Side-chain changes in a nanobody directed at a NIPSNAP family protein

The binder covered a surface of strands and neighboring helices, bearing both hydrophobic and charged side chains, on a NIPSNAP family protein from a Planococcus species. All structures and binding outcomes were computed by a model that predicts and judges each complex, and none was measured. Residues were numbered sequentially along each chain, without an antibody scheme.

Target: MIYRRKTYRLNPVYLILFNKHFNRSLLPAQQKYGAHLIGSWMAAEAKDSVEVFAIWQYASMEEYQQIEQQVRNDREHMERVETGINLSAQERKLTTSF

Starting nanobody: QVQLQESGGGLVQAGGSLRLSCAASGGIFSRYTMGWFRQAPGKEREFVAASAGVDSLTYYADSVRGRFTISRDNAKNTVYLEMNSLKPEDTAVYYCAALSFPIVISEDEDDYDFWGQGTQVTVSS

Predicted starting complex, target first:
């Protein structure tokens, strides 16, 4: 049983966008392969910067590495699909990238 | 798919300076947070610095803060690492990396989607 902390730093003006992306993309992508989110927290770091961190639970380091590879493969596949075909206006409207 | 090409590595005396460059191609540069990592022989790769894609937010590892400066030129699709007051412990292969989420900085190498091949920096005493 291991725990991993993931930390993100961002301008607080982007917190709503970050929370949408985390809940709609990052979290489901990990959960698809069995990752377990313990929780997430926010702390102010500086005037124009906040720290958001999440703690994830894995059965072992090997499980973590397998899950991360599967998540990375899914991201790379989706990026190739978007790059390798002309995206429709509807598809671009549905993407989470800026 | 973005592709990353580092350059500017080399041999430098302790106390010297070096500027690394990383040219990005094949994607929209402003959609990426750009980071620098480094790996010394026999050690784990470690975070050095990153620059967010959407604003001027930067972040540095404690070991390089005040000595290294990350900057980016969106017109040239290039990120730079200016390294000053170099020490022998800065000797490493330096990697450029791109994170497909331009509003955040992350120190975790597993969050970065694309990587360059690395450039060697050697600091002699």
């Amino acid at each position: 049983m291991i725990y991993r902390r993931k930390t993100y730093r961002l301008n607080p003006v982007y917190l709503i966008l970050f929370n949408k992306h985390f809940n709609r993309s990052l979290l489901p992508a990990q959960q698809k392969y069995g990752a377990h989110l313990i929780g997430s927290w926010m702390a102010a770091e500086a005037k124009d910067s906040v720290e958001v961190f999440a703690i994830w639970q894995y059965a072992s380091m090997e499980e973590y590495q397998q899950i991360e590879q599967q998540v990375r493969n899914d991201r790379e596949h989706m990026e190739r699909v978007e790059t390798g075909i002309n995206l429709s206006a509807q598809e671009r409207k549905l993407t989470t990238s800026f | 798919q973005v592709q990353l090409q580092e350059s500017g590595g080399g041999l430098v005396q302790a106390g010297g300076s070096l500027r690394l460059s990383c040219a990005a191609s094949g994607g929209i540069f402003s959609r990426y947070t750009m980071g620098w990592f480094r790996q010394a022989p026999g050690k784990e790769r470690e975070f050095v610095a990153a620059s967010a894609g959407v604003d001027s937010l930067t972040y540095y590892a404690d070991s390089v803060r005040g000595r290294f400066t990350i900057s980016r030129d969106n017109a040239k699709n290039t990120v730079y690492l200016e390294m000053n007051s170099l020490k022998p412990e800065d000797t490493a292969v330096y990697y450029c990396a791109a994170l497909s989420f331009p509003i955040v900085i992350s120190e975790d190498e597993d969050d970065y989607d694309f990587w360059g091949q690395g450039t060697q920096v050697t600091v002699s005493s």

Initially, binder CDR2 lay against target R9, L10 and Y14. CDR3 paired its backbone with target R9, set hydrophobic residues against Y8, Y14, L17, F18 and H21, and offered acids to R4, K6, R9, R72 and R75. Each mutant was built on and compared with the running best, at first the starting design.

The D55→F mutant's predicted grip on the target was looser than before. In CDR2, D55 had only grazed target N11 and Y14, whereas the phenylalanine rested against both and V13. The added contact did not explain the loss.

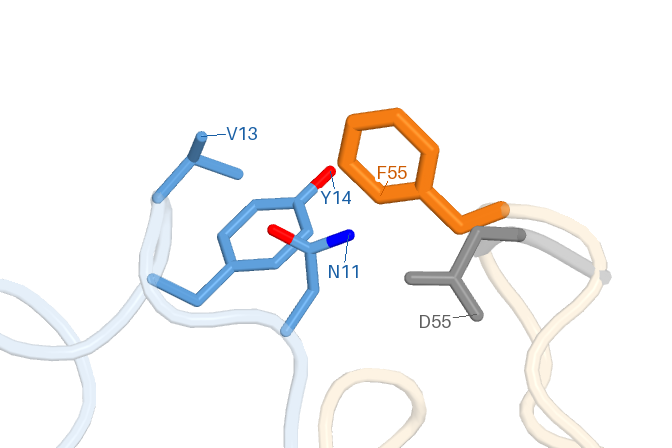
D55→F near target N11, V13 and Y14, with the old side chain gray, the new one orange and target residues blue. These views use one predicted model apiece and draw its polar contacts as dashes; the discussion ignores those that don't recur across predictions.

A52→T/F101→L/I103→F/D110→N was evaluated for binding, and the prediction was favorable, making it the running best. Binder position 52 made no steady contact either way. In CDR3, L101 kept target H21 but released F18, while F103 brought a ring to the same Y14, L17 and F18 patch. N110 gave up salt bridges to target R4 and R72 but hydrogen-bonded to Y64, R72 and R75. It also removed a negative charge beside target E68, plausibly easing repulsion, although the changes were not separated here.

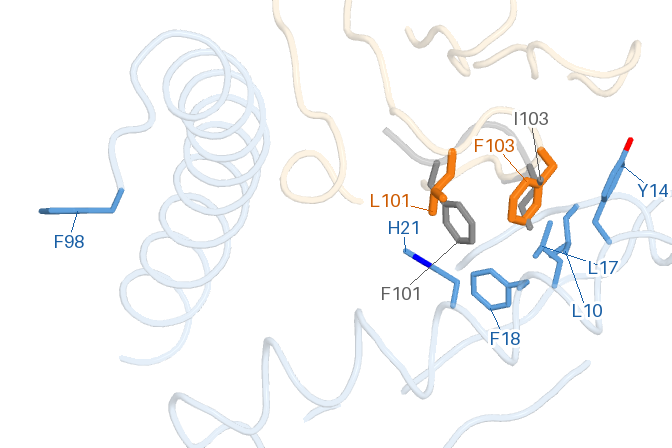
I103→F and F101→L among target Y14, L17, F18 and H21.

Once D55→N/Y59→D/S106→R was introduced, the modelled interaction weakened greatly. Binder N55 touched target Y14, and D59 traded a hydrogen bond to target R9 for a salt bridge. R106 spread along target K6, T7 and Y8, while binder D108 lost its K6 salt bridge and N110 its Y64 hydrogen bond. An arginine beside a lysine may have unsettled the loop.

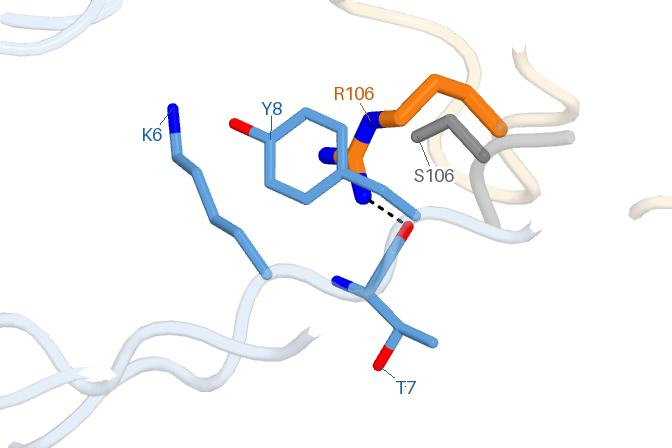
S106→R beside target K6, T7 and Y8.

With I105→D/S106→T/E107→K, the predicted grip was far looser. Binder D105 kept the backbone pairing and added a salt bridge to target R9, but T106 left target Y8 and the pose shifted. K107 lost the backbone bond to target T7 and brought positive charge near R9, a likely source of repulsion.

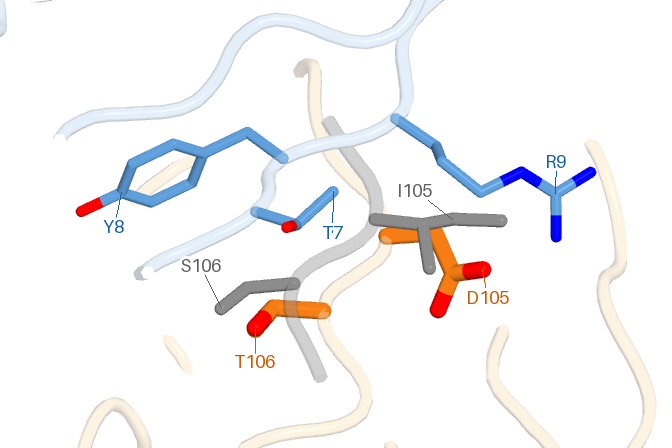
I105→D and S106→T along target T7, Y8 and R9.

For S106→I, the computed effect on binding was about neutral. Isoleucine lay against target Y8 as serine had, and binder V104 gained contact with target L10. The serine hydroxyl seemed dispensable, but the change was not kept.

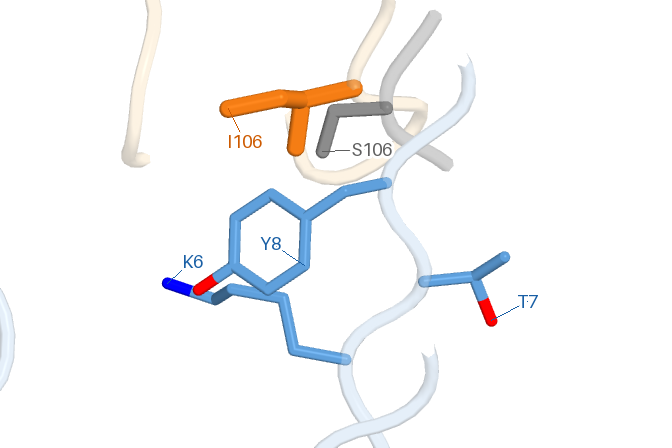
S106→I beside target K6, T7 and Y8.

After L101→I/F103→N/D108→A, the predicted interaction weakened. Binder I101 moved from target H21 to F98, and N103 kept target Y14 and reached F98 but lost L17 and F18. A108 could not form the salt bridge to target K6. Either lost hydrophobic cover or lost charge pairing could have been responsible.

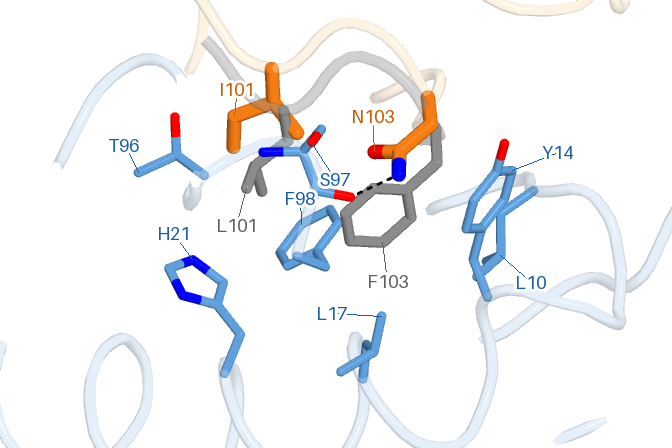
F103→N and L101→I near target Y14, L17, H21 and F98.

The E107→D mutant's modelled grip was tighter, and it became the running best. The shorter acid retained the backbone pairing with target T7 and added hydrogen bonds to that residue's backbone and side chain. Binder L57 and V104 gained contacts with target S49 and L10, respectively, although binder D111 lost its K6 salt bridge. With charge unchanged, the gain probably came from better placement of the carboxylate.

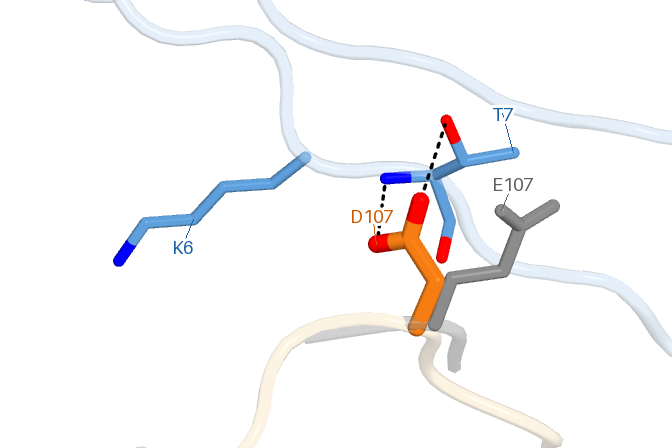
E107→D beside target K6 and T7.

The prediction for V104→A/D108→N/N110→D was unfavorable. Binder V104 had nestled among target Y8, L10 and F18, where alanine made only glancing contact. N108 lost the salt bridge to target K6, and D110 gained one to R72 but returned negative charge to E68's vicinity. Each change offered a possible cause.

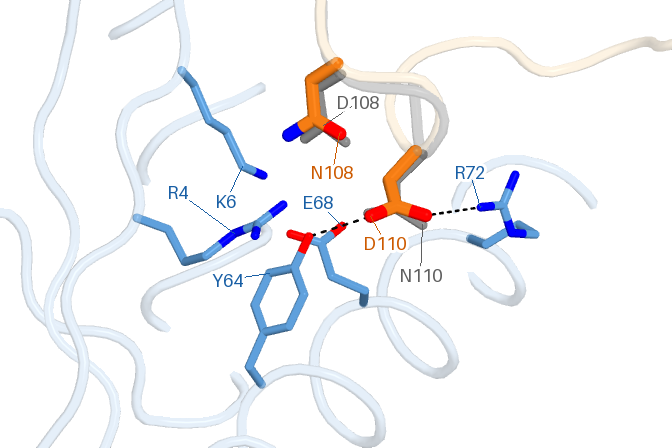
N110→D and D108→N near target K6, Y64, E68 and R72.

Once I105→W was introduced, the computed interaction weakened sharply. Tryptophan kept the backbone pairing and leaned on target R9, but the pose shifted. Despite new polar contacts elsewhere, binder L57 lost target L10 and S49, and binder Y59 came away from R9. The large ring probably crowded CDR2 out of place.

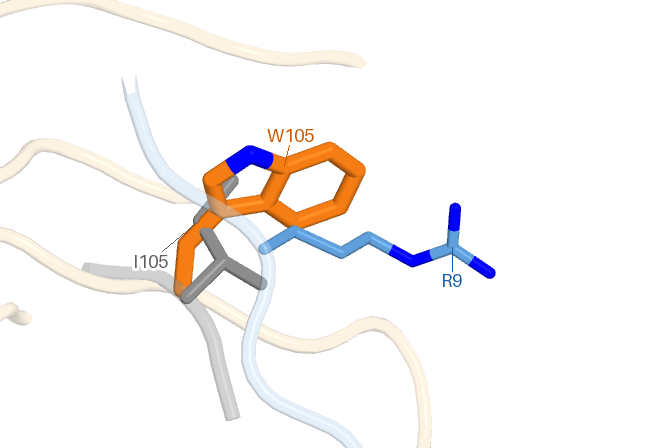
I105→W beside target R9.

The L99→I mutant's predicted grip was essentially no tighter or looser. Neither side chain at this CDR3 position touched the target steadily, consistent with the outcome, and leucine stayed.

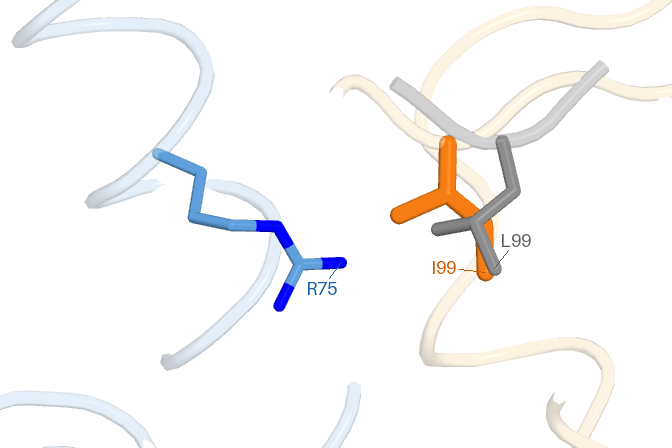
L99→I with target R75.

For L99→A/V104→F/I105→S/D111→K, the predicted effect on binding was strongly unfavorable. The model could not place the binder reliably, so new contacts were unknown. Phenylalanine may have overfilled the valine's site, or lysine may have been repelled near target R75.

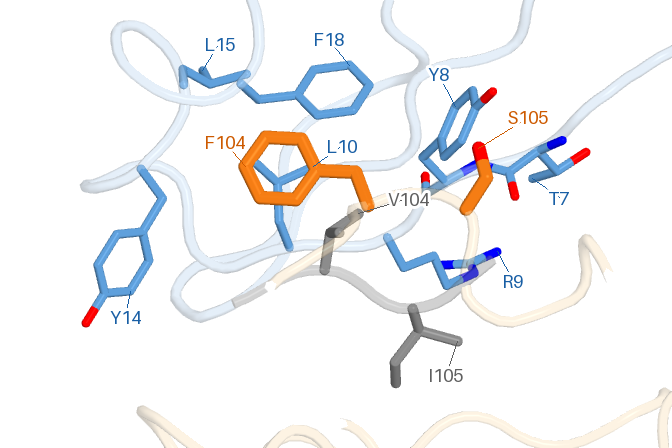
V104→F and I105→S near target Y8, R9, L10 and F18, with the mutant laid onto the earlier design's pose.

With V54→F/V104→E/S106→L/D108→W, the modelled interaction weakened greatly. Again, no trustworthy arrangement emerged. In the previous pose, binder E104 would have put charge among target Y8, L10 and F18, and W108 could not have paired with K6, but neither explanation was isolated.

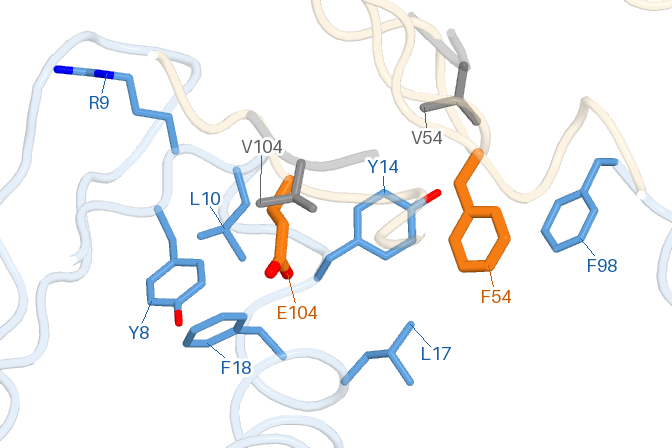
V104→E and V54→F near target Y8, L10, Y14 and F18.

The N110→D mutant's predicted grip was looser. Aspartate kept the hydrogen bond to target Y64 and formed a salt bridge with R72, but sat close to the like-charged E68. Its backbone bond to target R75 disappeared, as did binder D107's hydrogen bonds to T7. This lone change suggested that a neutral amide suited the site better, even at the cost of a salt bridge.

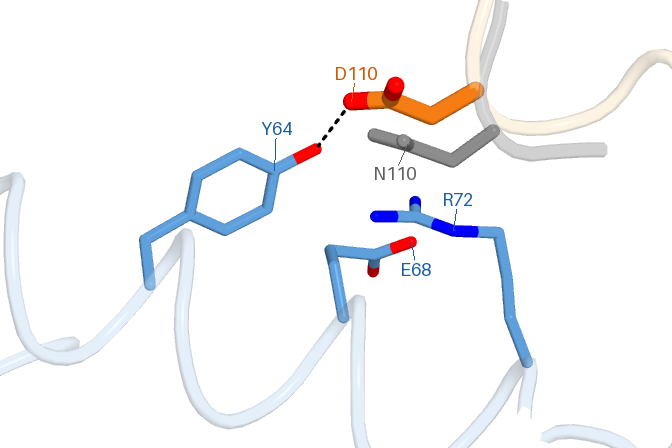
N110→D among target Y64, E68 and R72.

Y59→W/L99→D/S100→D received a favorable binding prediction and became the running best. Binder W59 lay against target R9 without tyrosine's hydrogen bond, D99 made no steady contact, and D100 approached the like-charged target E79. The broader ring might have suited arginine, but the contacts did not clearly account for the gain.

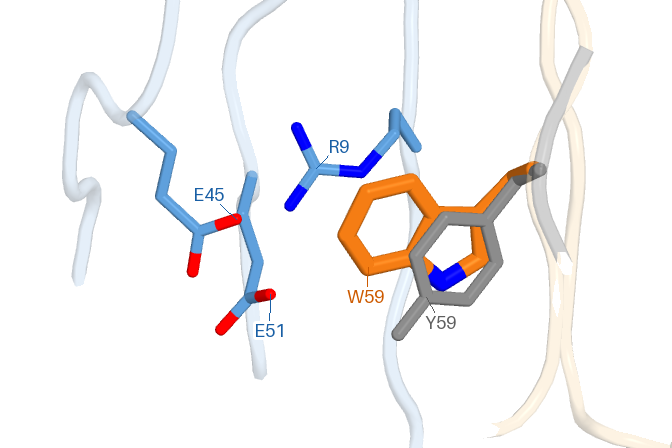
Y59→W near target R9, E45 and E51.

After I105→W/D108→E/N110→E/D111→H, the predicted interaction weakened severely. Binder E108 left target K6 for T7, E110 only brushed R4, Y64 and R72, and H111 touched Y8. The pose shifted and binder L57 again lost target L10 and S49, echoing the effect of tryptophan alone at position 105.

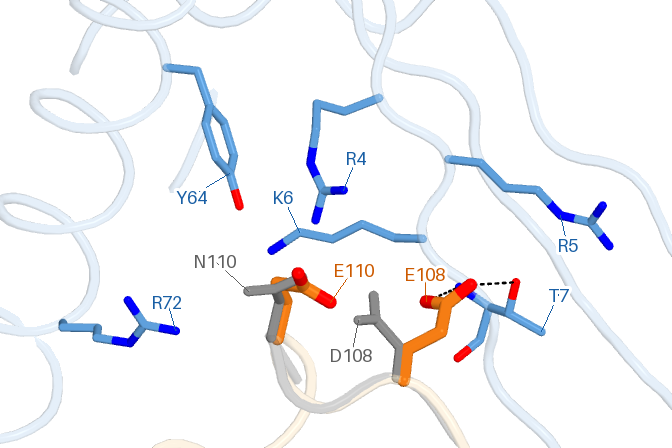
N110→E and D108→E near target K6, T7, Y64 and R72, with the old binder laid onto the new pose.

The W59→Y/I105→V/N110→D mutant's computed grip was far looser. Binder Y59 still touched target R9, and V105 preserved the backbone pairing. D110 lost the hydrogen bond to target Y64 and again combined an R72 salt bridge with proximity to E68. This fitted the earlier penalty for aspartate, but the contacts did not explain the size of the drop.

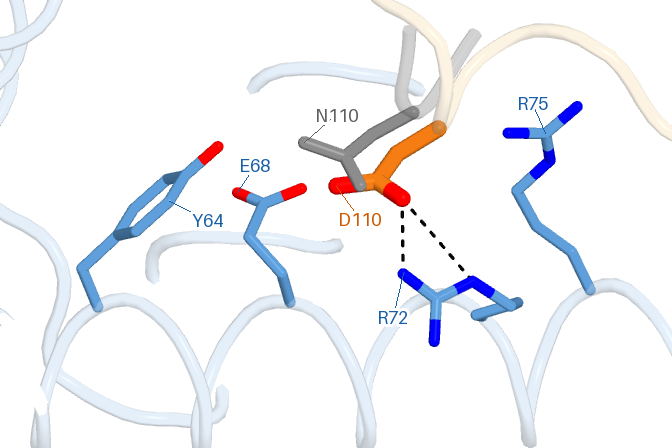
N110→D among target Y64, E68, R72 and R75.

The best design overall carried A52→T/Y59→W/L99→D/S100→D/F101→L/I103→F/E107→D/D110→N. It was predicted to bind far better than the starting nanobody, with a confidently modelled interface.

Final nanobody: QVQLQESGGGLVQAGGSLRLSCAASGGIFSRYTMGWFRQAPGKEREFVAASTGVDSLTWYADSVRGRFTISRDNAKNTVYLEMNSLKPEDTAVYYCAADDLPFVISDDENDYDFWGQGTQVTVSS

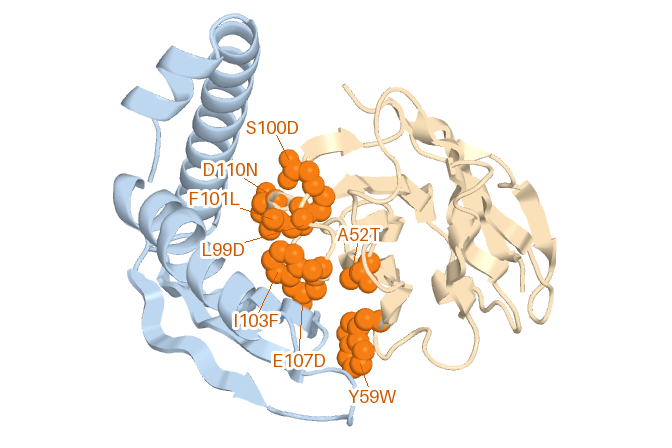
The final complex, with the target pale blue, the binder pale orange and side chains differing from the start as orange spheres.

Overall, the predictions favored a CDR3 paired with the target's strand through binder I105 at R9 and the short acid D107 at T7. They favored hydrophobic cover, with binder V104 among target Y8, L10 and F18, F103 over Y14, L17 and F18, and L101 at H21. The best design also kept an aromatic residue at binder position 59 against target R9, and binder acids E44, D108 and D113 opposite target R4, K6 and R75, although these were not tested singly. At binder position 110, beside target E68, neutral asparagine was preferred.

The clearest changes to avoid were tryptophan at binder position 105, aspartate at 110 and phenylalanine at 55. Replacing V104 or D108, or adding positive charge to CDR3, also accompanied weaker predicted binding, though only in combined mutants.